# Substitutions at the interface of a RelE/StbE minibinder

The starting design is a 63-residue minibinder modelled against a bacterial target, the mRNA interferase RelE/StbE.

Target sequence: MAERKRLDFSISFRRAYQQLPAEIQAKVDKQLRLFKNNPGHPSLKIHPIRGTDGIWEAYVDIHYRFTFEIHKDWYLFRMVGTHDILKKEARR

Starting design: QEELSEEHKEQLASAIEAAIKSGIKGEKLKAVVDFFEQNYAQNFKKNPKLAKLLKELKKKAAQ

A model of the two together, with the target as the first chain:
């Protein structure tokens, strides 16, 4: 039985990704490949977002992050962007 | 699995502590326990502090 979980991306994530500068898109692609291969990789710096019921954050670079949910057999990537985007999602 | 740096071990401990104190419960919390067990197994075997935190998280998930 494979241990790898399916990666799904929200409409919000896909739209935000398309609006990112090309350099940032490349960094997001790299971090998503790391996540797919080893979600515990230390460069991802994963942690739960305070005040939410199971929304997690991962590091892209000093300004950019993405958020996701952990499910039994899959991950849902919810949003990507700057710190301000994460503040808005944490309030929802 | 490679051994995490002291900084990364502290980040892992903090993430587990945050999960313990969170409102996450039920099947979501069980999925979080599985996530930590699957992706950090050697760290829990080698580090008693981390192992204790995981045990506490598992206890919460069993409630």
């Amino acid at each position: 039985m494979a241990e790898r979980k399916r990666l799904d991306f929200s409409i919000s994530f896909r739209r935000a990704y398309q609006q990112l500068p090309a350099e940032i898109q490349a960094k997001v692609d790299k971090q998503l490949r790391l996540f797919k291969n080893n979600p515990g990789h230390p460069s991802l710096k994963i942690h739960p977002i305070r005040g939410t019921d199971g929304i997690w954050e991962a590091y892209v670079d000093i300004h950019y992050r993405f958020t996701f949910e952990i499910h039994k057999d899959w991950y849902l990537f919810r949003m990507v962007g700057t710190h301000d985007i994460l503040k808005k999602e944490a309030r929802r | 699995q490679e051994e995490l740096s002291e900084e990364h071990k502290e980040q892992l401990a903090s993430a587990i502590e945050a999960a313990i104190k969170s409102g996450i419960k039920g099947e979501k919390l069980k999925a979080v326990v599985d996530f930590f067990e699957q992706n950090y197994a050697q760290n829990f075997k080698k580090n008693p502090k981390l192992a204790k935190l995981l045990k506490e998280l598992k206890k919460k998930a069993a409630q």

Two binder helices form most of the interface. Leu4, just ahead of helix 1, and His8, within it, rest on the target's Pro42. Further along that helix, Ala15 and Ala18 meet target His47 and Pro48. Ile24, in the connecting loop, lies against target Asp53 and Gly54.

On binder helix 2, Lys28 hydrogen-bonds to the backbone of target Asp53, Ala31 meets target Ile70 and His71, and Val32 and Phe36 lean on target Trp56. The binder's Phe35 sits among target Pro39, Ile46, Ile70 and Tyr75, while its Asn39 and Tyr40 touch target Pro39 and Gly40, respectively.

All structures and binding outcomes here come from computation, with nothing measured. Each step is built on the best design so far and compared with it.

## Step 1: A15L/F36R/Q38H

A15L/F36R/Q38H is predicted to be strongly deleterious. The variant cannot be placed reliably, so only the old contacts offer clues. Leucine may crowd the spot where binder Ala15 meets target His47, and arginine puts a charge where binder Phe36 offers an aromatic ring to target Trp56. Binder Gln38 only grazes target Glu3 and Lys5. The starting design stays.

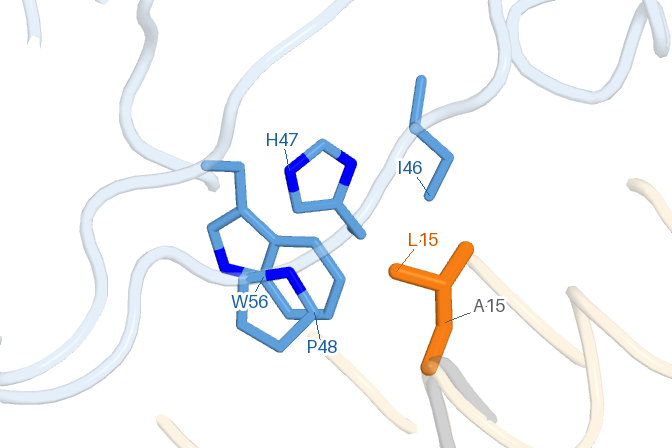
A15L, overlaid on the earlier design's pose, with the old side chain in gray, the new one in orange, and target Ile46, His47, Pro48 and Trp56 in blue. In every panel, a dashed line is a polar contact in that particular model; the text goes by what most predictions agree on, which may be fewer bonds.

## Step 2: Q11S/A31G/N39E

With Q11S/A31G/N39E, the modelled interaction gets much weaker, and no dependable complex emerges. Glycine removes the methyl group that meets target Ile70 and His71, and it may loosen helix 2. Glutamate adds a charge beside target Pro39, while serine shortens a helix 1 side chain that only brushes target Pro42 and Lys45. Any of these could contribute, and none is kept.

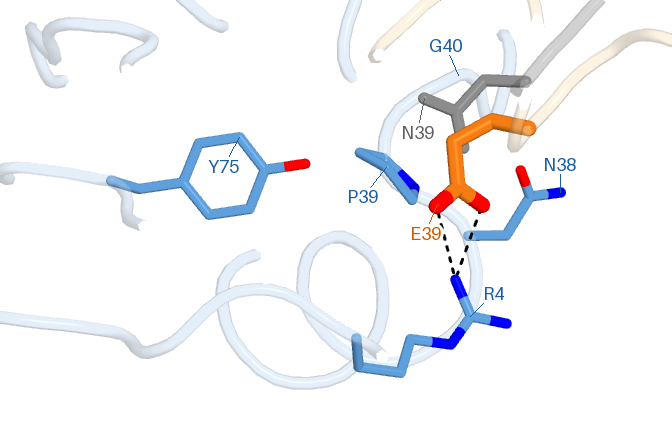
N39E on the binder, with target Arg4, Asn38, Pro39, Gly40 and Tyr75.

## Step 3: I24H/F35V

I24H/F35V underperforms badly in silico and is dropped. Its position on the target is uncertain. Valine is probably too short to span target Pro39, Ile46, Ile70 and Tyr75 as phenylalanine does. The more polar histidine also changes the loop facing target Asp53 and Gly54, so the two effects cannot be separated.

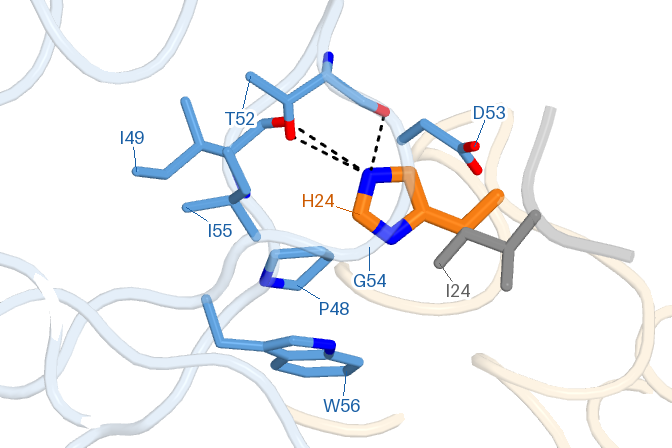
I24H in the binder loop, with target residues including Asp53, Gly54 and Trp56.

## Step 4: K28N/A31W

Predicted affinity decreases sharply with K28N/A31W. The shorter Asn28 loses the binder's hydrogen bond to the backbone of target Asp53 and hardly reaches the surface. Binder Trp31 still meets target Ile70 and His71 and extends to Lys72. The extra contact may fail to repay the lost bond, or the large ring may itself fit poorly. The starting design remains the best so far.

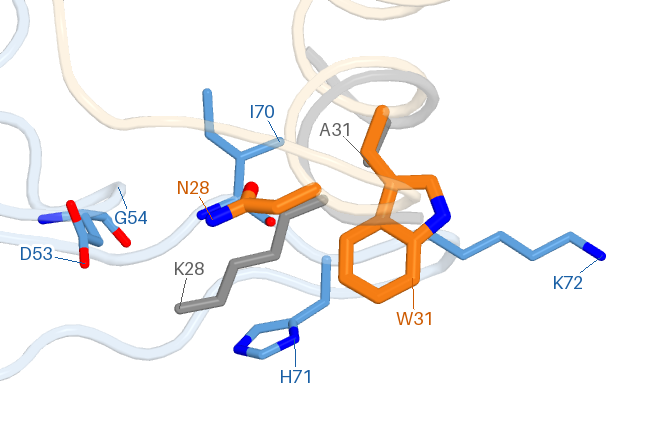
K28N/A31W beside target Asp53, Gly54, Ile70, His71 and Lys72.

## Step 5: H8I/A15L/N39I

H8I/A15L/N39I underperforms in silico and is set aside. Binder Ile8 still rests on target Pro42, Leu15 meets target Ile46 instead of His47, and Ile39 covers target Pro39 and Gly40. The binder shifts, gaining contacts that include a hydrogen bond from its Gln42 to the backbone of target Asn37. However, its Ala18, Phe35 and Tyr40 part from target Pro48, Ile46 and Gly40, respectively. The larger leucine may be displacing helix 1.

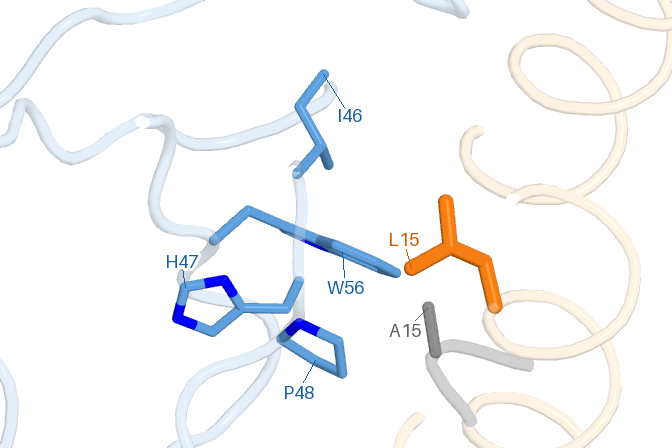
A15L next to target Ile46, His47, Pro48 and Trp56.

## Step 6: G23K/Y40H

G23K/Y40H is predicted to be neutral. In the binder loop, Lys23 only skims target Gly51, Thr52 and Asp53, adding little to glycine's marginal contact. Binder His40 lies on target Gly40 as tyrosine does, which suggests that another flat ring can serve there. With no clear gain, the starting design is retained.

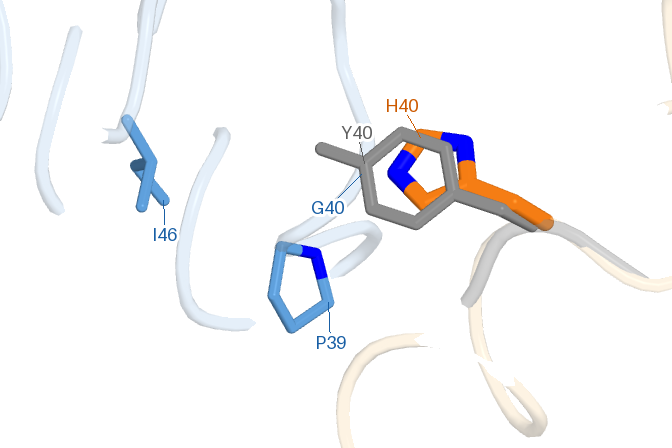
Y40H on the binder, with target Pro39, Gly40 and Ile46.

## Step 7: A31Y/F35I

A31Y/F35I makes the modelled interaction far weaker. Binder Tyr31 gains target Lys72, but Ile35 no longer reaches target Ile46. The binder moves: its Phe36 leaves target Trp56 for Gly40, and its Ala15 and Asn39 lose target His47 and Pro39. New contacts from binder Gln11 and Ser22 apparently do not compensate. Adding bulk at one turn of helix 2 and removing it at the next may upset how the helix sits. The pair is discarded.

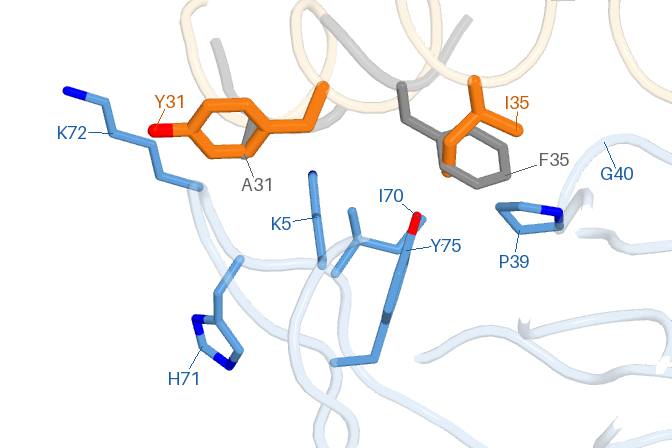
A31Y/F35I among target residues including Pro39, Ile70, His71, Lys72 and Tyr75.

## Step 8: A18G/A19E/Q38F

For A18G/A19E/Q38F, predicted affinity decreases steeply, and the binding geometry is unresolved. Glycine takes away the methyl group resting on target Pro48 and may destabilize helix 1. Glutamate brings a charge near the nonpolar rings of target Pro48 and Trp56. Phenylalanine replaces a glutamine at the rim, near target Glu3 and Lys5. The starting design again stays.

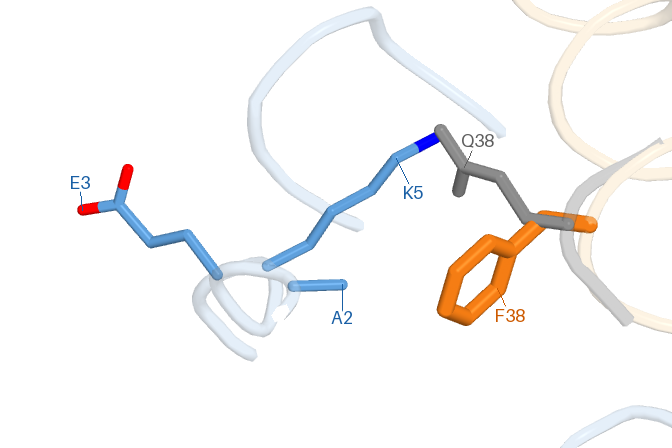
Q38F near target Ala2, Glu3 and Lys5.

## Step 9: L4Y/I24M

L4Y/I24M outperforms the starting design in silico. Binder Tyr4 keeps the contact with target Pro42, and aromatic rings often stack well against proline. The flexible Met24 stays on target Gly54 while easing away from Asp53. Elsewhere, binder Gln11 gains a hydrogen bond to the backbone of target Ile46, perhaps reflecting a closer fit of helix 1. Either substitution could be responsible, and both enter the best design so far.

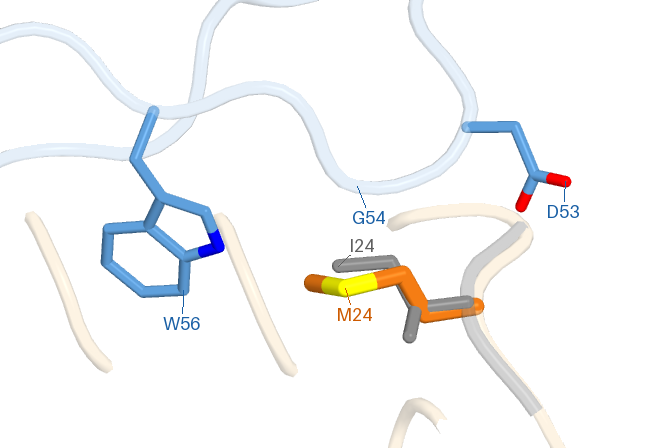
I24M with target Asp53, Gly54 and Trp56.

## Step 10: Y4H/A15N/Y40M

Y4H/A15N/Y40M is predicted to be deleterious. Binder Asn15 hydrogen-bonds to the backbone of target Ile46 and touches target His47, Pro48 and Trp56, while Met40 stays on target Gly40. Yet binder His4 lets go of target Pro42, Ala18 loses target Pro48, and Gln11 loses both target Lys45 and its own bond to target Ile46. The new hydrogen bond therefore seems merely to replace an existing one. The L4Y/I24M design stands.

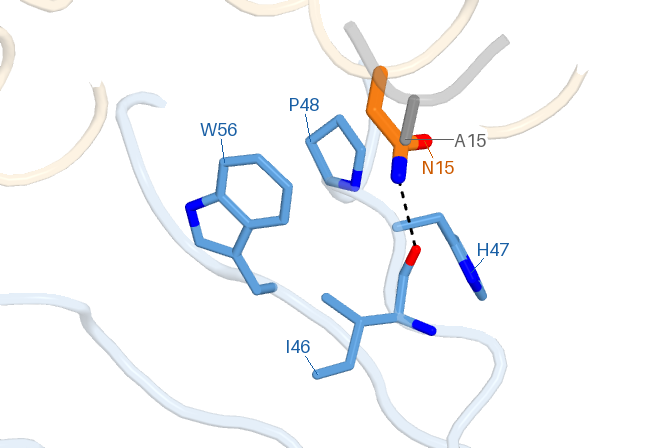
A15N alongside target Ile46, His47, Pro48 and Trp56.

## Step 11: A15S/K28H

The modelled interaction gets weaker with A15S/K28H, which is not carried forward. In the best design so far, binder Lys28 forms a salt bridge with target Asp53 as well as bonding to its backbone. Histidine, shorter and mostly uncharged, does neither, a plausible cause of the decline. Binder Ser15 trades target His47 for Pro48 and bonds to the backbone of target Ile46, while binder Gln11 loses its bond there.

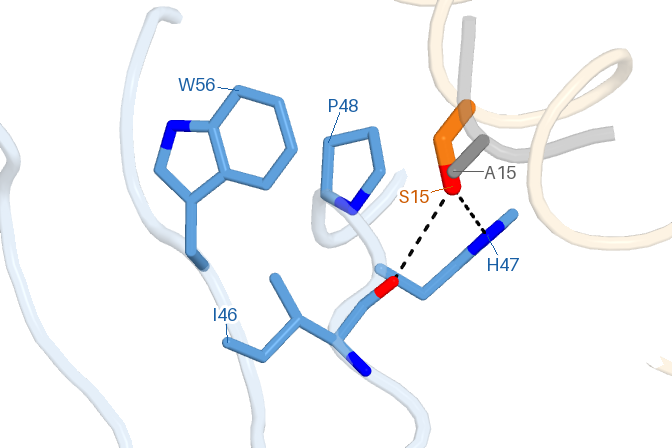
A15S facing target Ile46, His47, Pro48 and Trp56.

## Step 12: A15I/F35I

A15I/F35I underperforms by a wide margin in silico, leaving no trustworthy placement. Isoleucine branches close to the backbone and may be too bulky where binder Ala15 meets target His47. At binder position 35, it lacks the broad ring that covers target Pro39, Ile70 and Tyr75. Neither substitution is kept.

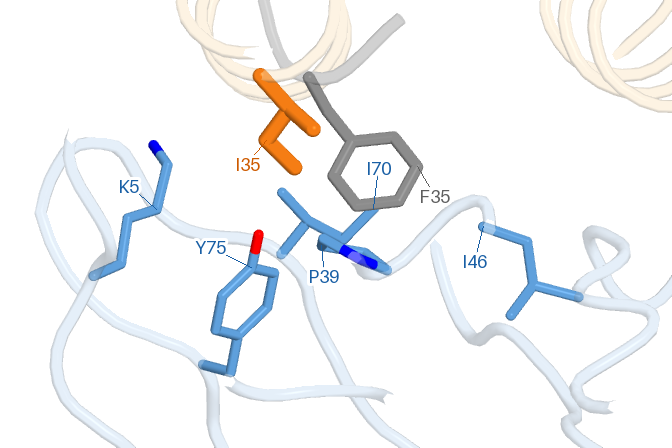
F35I with target Lys5, Pro39, Ile46, Ile70 and Tyr75.

## Step 13: Q11I/A15V/F35Y

Q11I/A15V/F35Y brings a large decrease in predicted affinity and is dropped. The complex is too uncertain to show new contacts. An isoleucine side chain cannot reproduce binder Gln11's hydrogen bond to target Ile46, and valine adds bulk by target His47. Tyrosine preserves the ring at binder position 35 but introduces a hydroxyl into a largely nonpolar patch. Its individual effect is unknown.

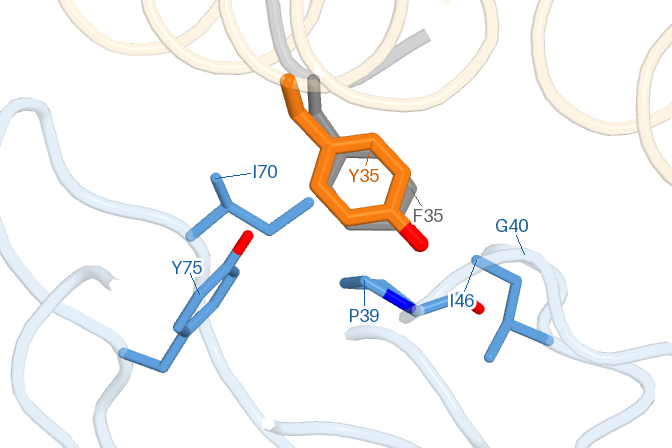
F35Y amid target Pro39, Gly40, Ile46, Ile70 and Tyr75.

## Step 14: Q11I/A15V/A19I

Q11I/A15V/A19I is predicted to be highly deleterious and is also discarded. The binder finds no convincing position even with its Phe35 intact, so changes to helix 1 suffice for a large loss. Besides removing the Gln11 hydrogen bond, these branched side chains may strain the helix or crowd the target, including Pro48 and Trp56, which binder Ala19 only just reaches.

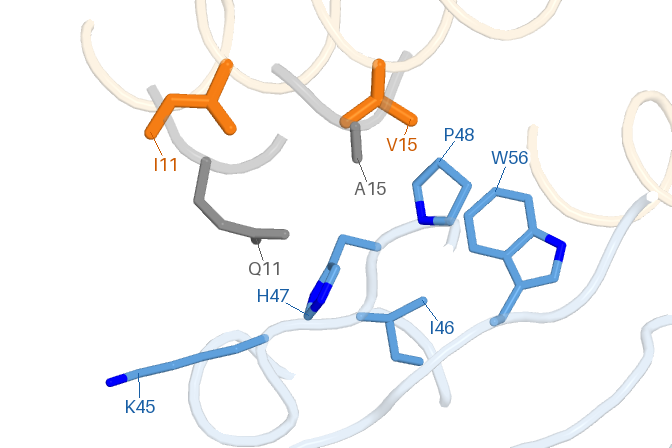
Q11I/A15V opposite target Lys45, Ile46, His47, Pro48 and Trp56.

## Step 15: G23P/F36Y/Q42V

Predicted affinity increases with G23P/F36Y/Q42V. Where glycine scarcely meets target Asp53, binder Pro23 rests against target Thr52 and Asp53, and it may also stiffen the loop. Binder Tyr36 maintains the aromatic contact with target Trp56. Binder position 42 has no lasting contact before or after, so contacts reveal no role for valine.

Elsewhere, binder Tyr4 and Gln11 gain hydrogen bonds to the backbones of target Gly40 and Lys45, respectively, while binder Ala31 loses target Ile70. No substitution can be credited alone, and all three join the best design so far.

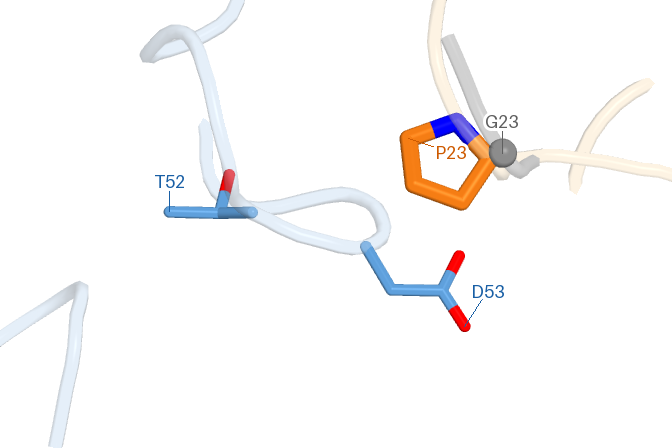
G23P beside target Thr52 and Asp53.

## Step 16: A15S/A31L/V32A

A15S/A31L/V32A leaves the modelled interaction about as strong as before. Binder Ser15 keeps target His47 and adds a hydrogen bond to the backbone of target Ile46. Leu31 extends the binder's reach from target His71 to Ile70 and Lys72, and the smaller Ala32 still meets target Trp56. The added contacts bring no clear predicted benefit, so the step 15 design stays.

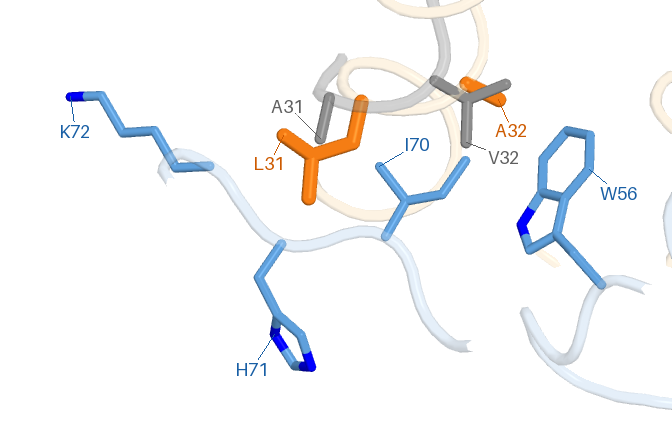
A31L/V32A with target Trp56, Ile70, His71 and Lys72.

## Step 17: A15S/V32A

A15S/V32A is predicted to be neutral and is not adopted. Binder Ser15 and Ala32 make the same contacts as in step 16, while Ala31 slips off target His71. Comparing the two steps suggests that A31L matters little in this background. Serine's hydrogen bond may only repay the cost of removing its hydroxyl from water. Its tolerance here also points to K28H as the likelier problem in step 11, although the backgrounds differ.

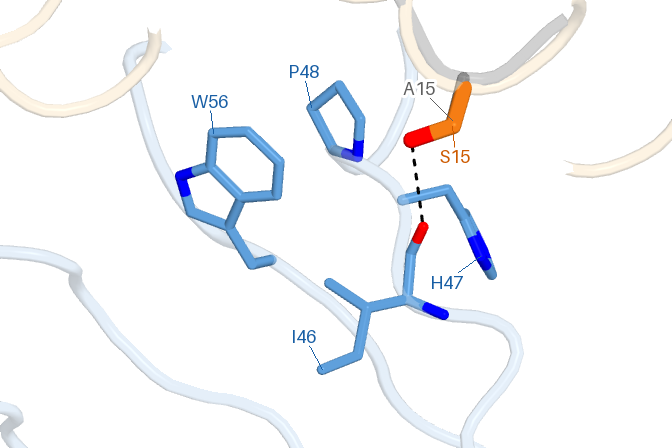
A15S shown with target Ile46, His47, Pro48 and Trp56.

## The final design

The best design overall comes from step 15 and carries L4Y/G23P/I24M/F36Y/Q42V. It far outperforms the starting design in silico, and its interface is predicted with confidence.

Final sequence: QEEYSEEHKEQLASAIEAAIKSPMKGEKLKAVVDFYEQNYAVNFKKNPKLAKLLKELKKKAAQ

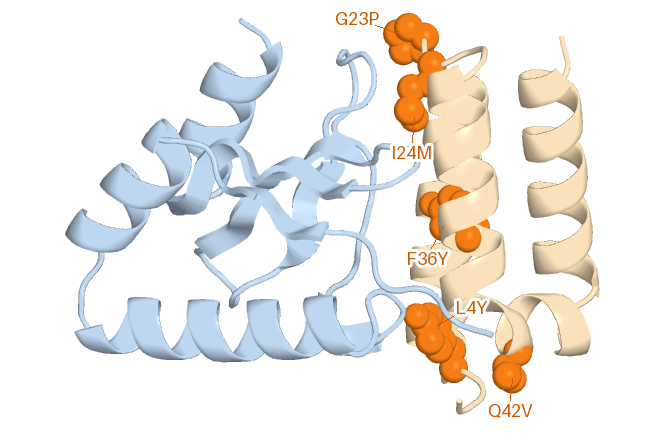
The whole final complex, with the target in pale blue, the binder in pale orange, and side chains that differ from the start as orange spheres.

## What this target wants from a binder

The predictions favor a binder that covers the target's nonpolar patches and hydrogen-bonds to its exposed loop backbone. Because the substitutions come in groups, preferences at single positions are inferences.

On binder helix 2, the favored core is Phe35 against target Pro39, Ile46, Ile70 and Tyr75, with an aromatic residue at position 36 against target Trp56. Lysine at position 28 supplies the length and charge to engage target Asp53. Alanine or leucine appears acceptable at binder position 31, valine or alanine at 32, and tyrosine or histidine at 40.

On binder helix 1, the predictions favor Gln11 for bonding to the backbones of target Lys45 and Ile46, and small residues facing target His47 and Pro48: alanine or serine at position 15 and alanine at 18. In the binder's loops, the predicted gains accompany Tyr4 on target Pro42, Pro23 on target Thr52 and Asp53, and Met24 on target Gly54 and Trp56.

The predictions argue against combinations that replace binder Phe35, Lys28 or Gln11, enlarge position 15 beyond serine, put a large aromatic ring at 31, introduce glycine into the contacting helices, or place a charge against target Trp56.